# Mutating a nanobody against a nuclear transport factor 2 family protein

Our target was a nuclear transport factor 2 family protein: MTSDERLSTAVDIYFRALHGCDGDLLDAVFHPTASLFDVDDGYVRVDPYPIWRQEVVSRPSPAAAGQQRDDNVVAVHWLSASCATVHVRLRILDQIFVDHLSFVLDDGRFRIVAKTWHLERTT

Here is the starting nanobody, numbered sequentially like the target: QVQLQESGGGLVQAGGSLRLSCKASGITITDYKMTWYRQAPGKERELVALILDDEHKYTVDSVKGRFTISRDNVQNTVYLEMNNLKPEDTAVYYCNARHITTIKSYWGQGTQVTVSS

Every structure and binding effect described here was predicted by computer rather than measured.

## 1. Asp54→Glu

We begin in the nanobody's CDR2 loop, where Asp54 had no steady contact with the target. With glutamate there, predicted affinity increased greatly, and this mutant became the working design. Glu54 kept the negative charge and reached farther, but it found no steady partner either, so the contacts did not explain the gain.

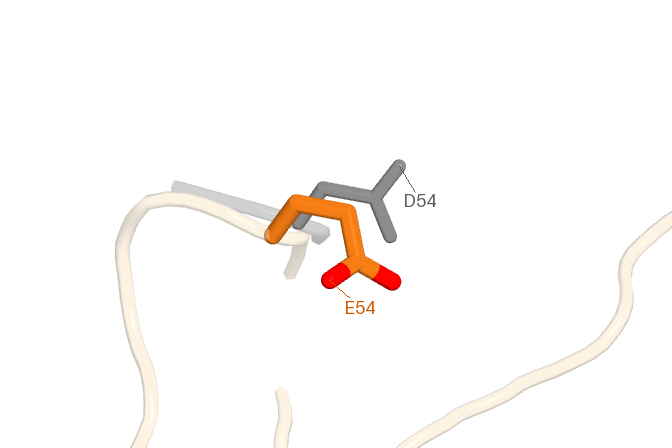
Asp54→Glu, with the old side chain gray and the new one orange; target residues, blue in these close-ups, are too distant to appear here. Throughout, dashed lines are the polar contacts of just the one model drawn; the text goes by what most predictions agree on, which may be fewer bonds.

## 2. Lys33→Phe

In CDR1, Lys33 formed salt bridges with the target's Asp47 and Glu55 and lay against the latter. Phenylalanine was predicted to bind far worse, so the lysine stayed. The ring touched the target's Glu55, Ser58 and Arg59, but the bridges vanished, as did contacts from the binder's Tyr37, Leu52 and His56. A bulky ring probably suited this charged patch poorly.

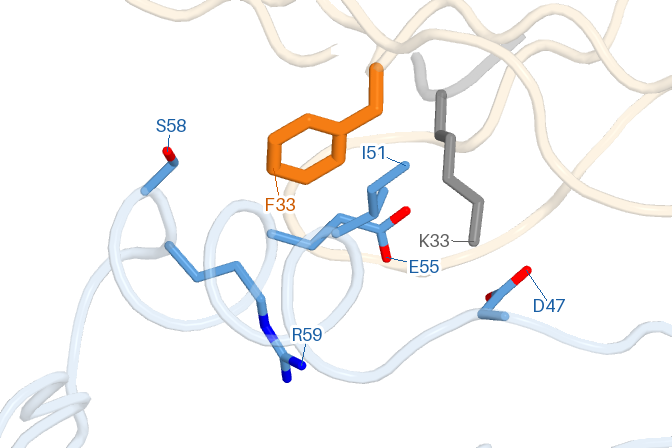
Lys33→Phe beside the target's Asp47, Ile51, Glu55, Ser58 and Arg59.

## 3. Lys33→Arg + Ser105→Ala

This mutant changed the same bridging lysine along with CDR3's Ser105, which hydrogen-bonded to the target's Asp40. It scored far below the working design and was dropped. No reliable binding arrangement emerged. Arginine's larger head or the missing serine hydroxyl could have been responsible.

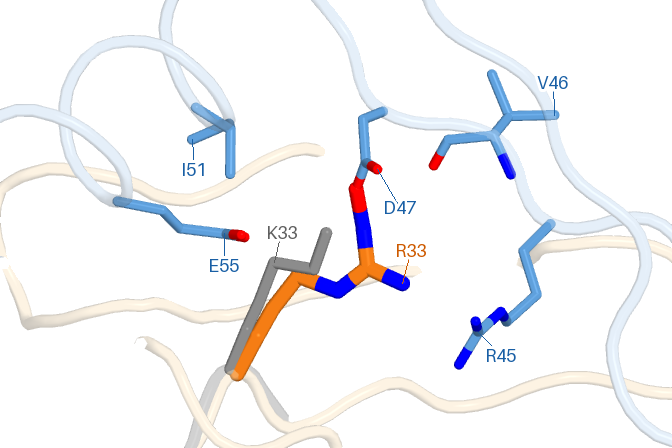
Lys33→Arg near the target's Arg45, Asp47 and Glu55.

## 4. Leu50→Tyr

Back in CDR2, Leu50 made a hydrophobic contact with Ile51 on a target helix. The predicted effect of tyrosine was strongly negative, and leucine remained. The mutant could not be placed on the target with confidence, perhaps because the ring needed more room than this spot offered.

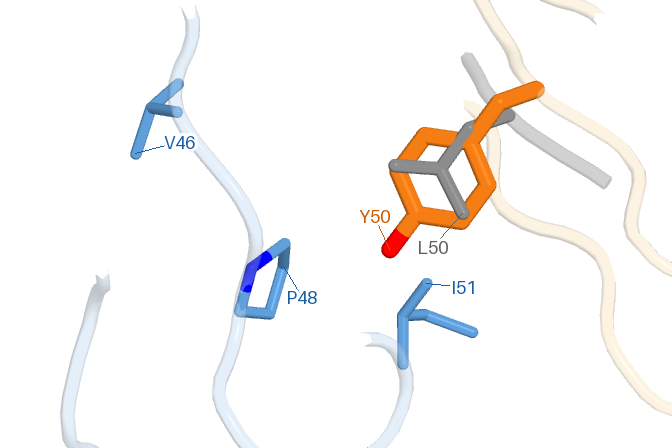
Leu50→Tyr with the target's Val46, Pro48 and Ile51.

## 5. Tyr58→Gln + Ile100→Tyr

CDR2's Tyr58 rested on the target's Pro48 and Ile51. CDR3's Ile100 touched the target's Glu55 and had a backbone hydrogen bond to its Arg59. The mutant came out behind in the prediction and was set aside. Yet both replacements kept those contacts, and others appeared elsewhere, so the contacts offered no clear explanation.

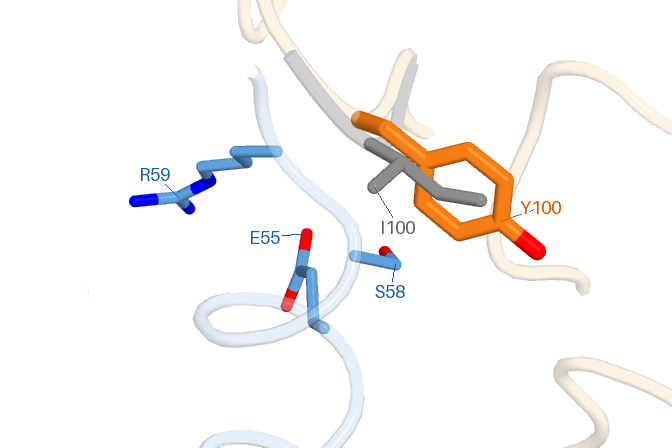
Ile100→Tyr beside the target's Glu55, Ser58 and Arg59.

## 6. Lys33→Arg + Tyr58→Leu

Here the mutations fell on the lysine that bridged to the target's Asp47 and Glu55 and the tyrosine that covered its Pro48 and Ile51. Predicted affinity decreased sharply, leaving the working design unchanged. Arg33 preserved both bridges, while Leu58 kept the proline contact but lost the isoleucine. Either that reduced packing or arginine's bulk may have mattered.

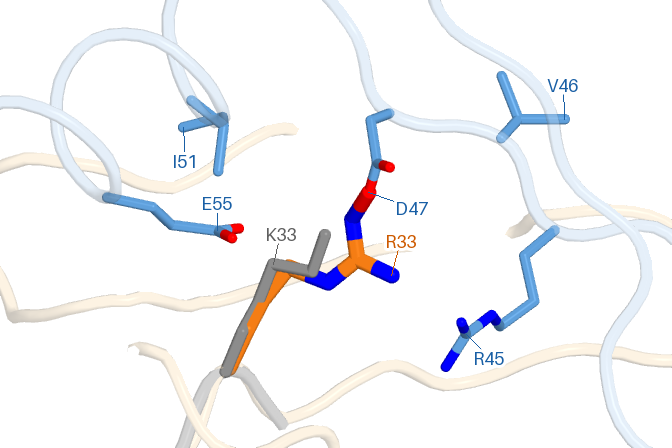
Lys33→Arg with the target's Arg45, Val46, Asp47, Ile51 and Glu55.

## 7. Lys57→Arg + Tyr58→His

Now take two CDR2 neighbors: Lys57 only grazed the target's Ile51, while Tyr58 lay on both Pro48 and Ile51. This mutant was predicted to bind better and became the working design. The new residues made the same contacts, and the binder's Lys33 stopped packing against the target's Glu55. Histidine may have preserved a useful flat ring, but the gain had no evident source, and neither mutation could claim it alone.

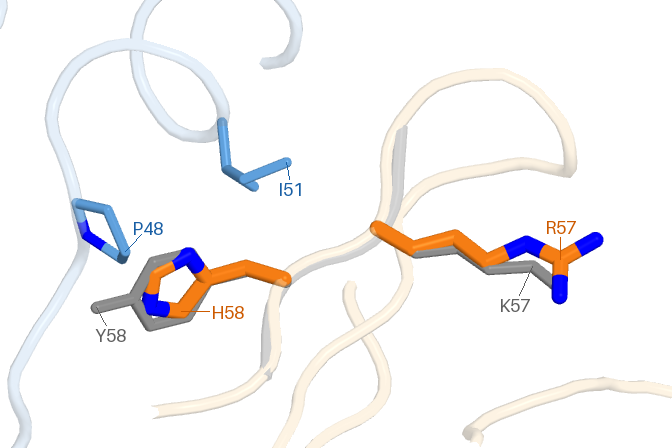
Lys57→Arg + Tyr58→His near the target's Pro48 and Ile51.

## 8. Leu50→Phe + Asn96→Gly

At this stage Leu50 touched the target's Pro48 and Ile51, and CDR3's Asn96 hydrogen-bonded to the target's Arg45. The mutant fell far behind in the prediction and was discarded. Phe50 kept only the isoleucine contact, Gly96 had no steady partner, and the binder's Ile103 lost the target's Leu119. A ring may again have fitted poorly at position 50, though glycine also removed a hydrogen bond and could have loosened the loop.

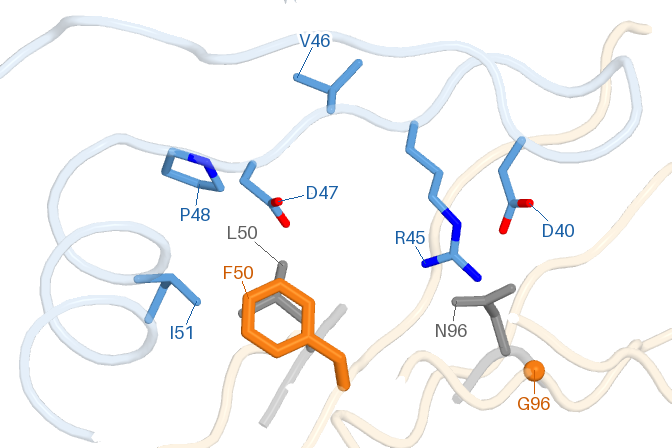
Leu50→Phe + Asn96→Gly with the target's Arg45, Pro48, Ile51 and nearby residues.

## 9. Lys33→Glu + Ile103→Phe

Lys33 still had its two salt bridges but also sat near the target's positive Arg45. In CDR3, Ile103 packed against the target's Phe97, Trp117 and Leu119. The predicted effect was positive, and both mutations entered the working design.

Glu33 now bridged to the target's Arg45, at the price of like charges nearby at Asp47 and Glu55. Phe103 kept the two aromatic partners but not the leucine. The new bridge or ring-against-ring packing may have helped, even though the binder's Arg98 and Thr102 each lost a polar contact.

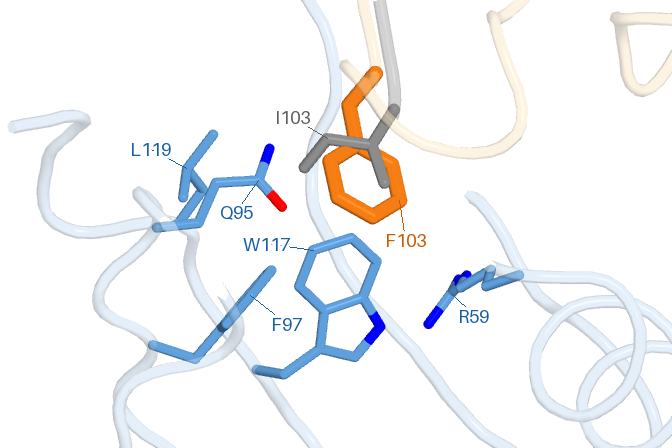
Ile103→Phe near the target's Phe97, Trp117 and Leu119.

## 10. Thr35→Ile + Ser105→Phe

CDR1's Thr35 just brushed the target's Arg45, and Ser105 held its hydrogen bond to the target's Asp40. This mutant was predicted to bind much worse and went no further. Its position on the target was uncertain. Both mutations put greasy groups in place of hydroxyls beside charged residues, a plausible mismatch.

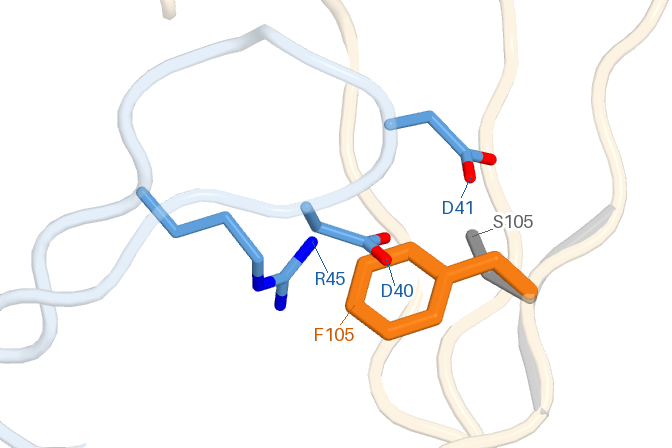
Ser105→Phe, overlaid on the working design's pose, near the target's Asp40, Asp41 and Arg45.

## 11. Leu50→Tyr + Arg98→His

Leu50 leaned on the target's Ile51. CDR3's Arg98 formed a salt bridge with the target's Asp38 and packed against its Trp117 and Arg45, despite the latter's like charge. Predicted affinity decreased steeply, so neither mutation was kept. No dependable complex emerged. Tyr50 alone had done the same to an earlier design, so this told us little about histidine.

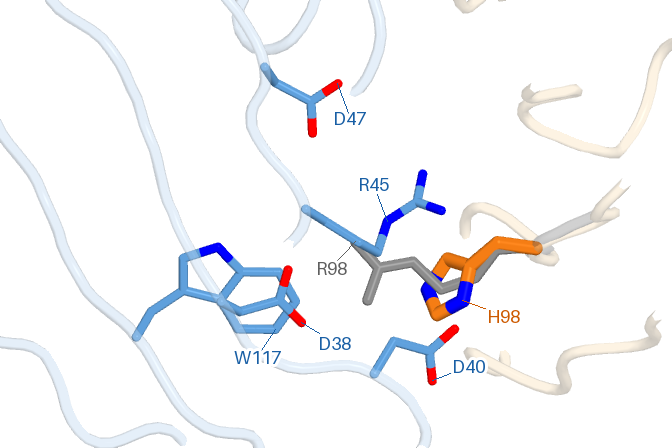
Arg98→His, overlaid on the working design's pose, near the target's Asp38, Arg45 and Trp117.

## 12. Phe103→Asn

Next came Phe103, nestled against the target's Phe97 and Trp117. The asparagine mutant scored far below the working design, which kept its phenylalanine. The prediction gave no trustworthy pose. Isoleucine and phenylalanine had both packed here, suggesting that a small polar amide lacked the hydrophobic surface this patch needed.

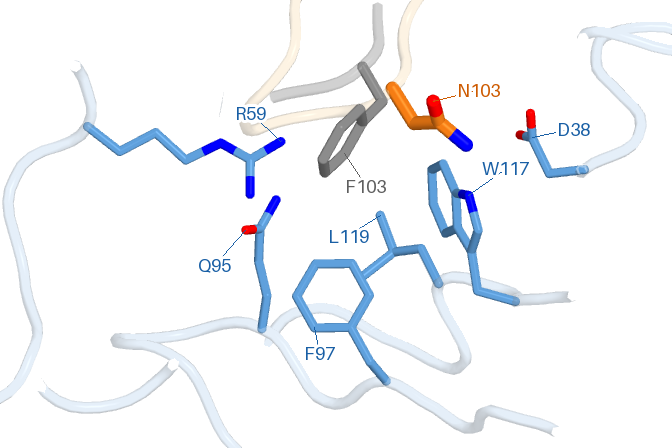
Phe103→Asn, overlaid on the working design's pose, near the target's Phe97, Trp117 and Leu119.

## 13. Arg98→Tyr

This time Arg98, with its bridge to the target's Asp38 and packing on Arg45 and Trp117, was changed alone. The predicted effect was strongly negative, and arginine stayed. The binding geometry was unresolved. Tyrosine offered a surface for packing, but presumably could not replace a long, positive side chain among the target's aspartates.

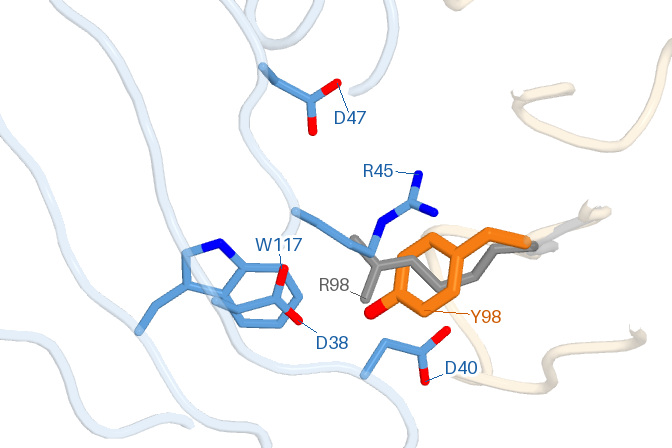
Arg98→Tyr, overlaid on the working design's pose, near the target's Asp38, Asp40, Asp47 and Trp117.

## 14. Ser105→Asp

We return to Ser105 and its hydrogen bond with the target's Asp40. Aspartate came out far behind in the prediction and was rejected, with no convincing placement on the target. Like the earlier alanine and phenylalanine, it lacked serine's hydrogen-bond donor, and its charge was probably repelled by the target's Asp40 and Asp41.

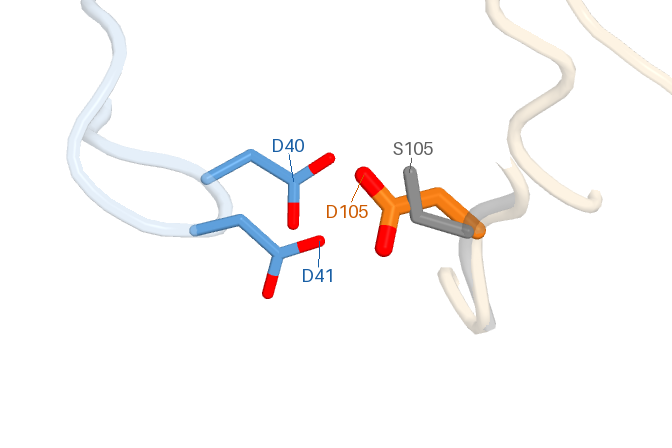
Ser105→Asp, overlaid on the working design's pose, beside the target's Asp40 and Asp41.

## 15. His56→Leu + Arg98→Asn

CDR2's His56 lay against the target's Gln54, while Arg98 engaged its Asp38, Arg45 and Trp117. This mutant was predicted to bind far worse, and the working design stood. How it would sit was unclear. Losing arginine's charge and reach fitted the other results at position 98, although Leu56 may have contributed.

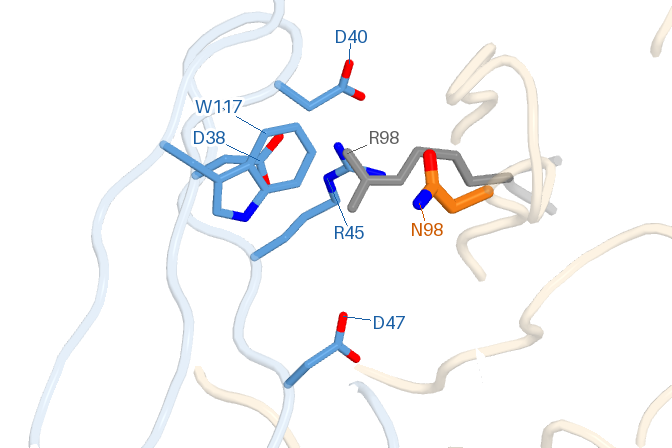
Arg98→Asn near the target's Asp38, Arg45, Asp47 and Trp117.

## 16. Glu33→Ser

Glu33 bridged to the target's Arg45 while sitting near its negative Asp47 and Glu55. With serine, predicted affinity increased, and the mutation was kept. Ser33 hydrogen-bonded to that arginine. The binder's Thr35 and Leu47 gained contacts with it too, while Asn96 lost its bond. A small, neutral side chain probably satisfied the arginine without repelling the neighboring acids.

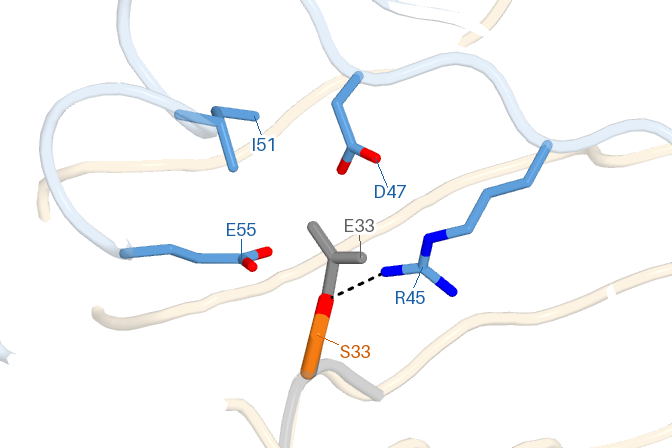
Glu33→Ser among the target's Arg45, Asp47, Ile51 and Glu55.

## What the predictions favored

That last mutant was the best overall, with a confidently modelled interface and predicted binding far better than the start. It carried Lys33→Ser + Asp54→Glu + Lys57→Arg + Tyr58→His + Ile103→Phe.

Its sequence was: QVQLQESGGGLVQAGGSLRLSCKASGITITDYSMTWYRQAPGKERELVALILDEEHRHTVDSVKGRFTISRDNVQNTVYLEMNNLKPEDTAVYYCNARHITTFKSYWGQGTQVTVSS

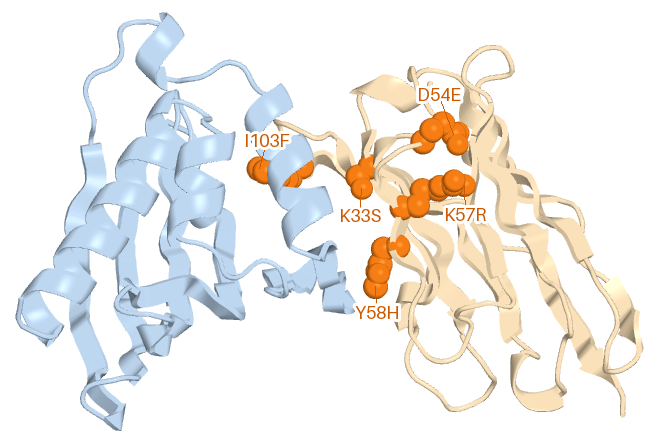
The final complex, with the target pale blue, the binder pale orange and the side chains that differ from the start as orange spheres.

So what did this target want? Around its Arg45, the predictions favored small hydrogen-bonding residues, the binder's Ser33 and Thr35. Its acidic strand residues were met by a long positive side chain, Arg98, bridging to Asp38 and Asp47, and by the Ser105 hydroxyl at Asp40.

For packing, the predictions favored a sizeable hydrophobic residue at binder position 103 against the target's Phe97 and Trp117, leucine at 50 against Ile51, and apparently a ring at 58 over Pro48. The binder's Leu52 and His56 covered the helix around the target's Gln54, its Ile100 and Thr101 made backbone bonds to Arg59 and Gln95, and its framework Arg45 and Trp107 lay on Tyr43. Glutamate was preferred at binder position 54, for reasons the contacts left open.

The predictions argued against bulky residues at binder position 33, aromatic rings at 50, a small polar residue at 103, and giving up Arg98 or Ser105, though some of that evidence came from paired mutations.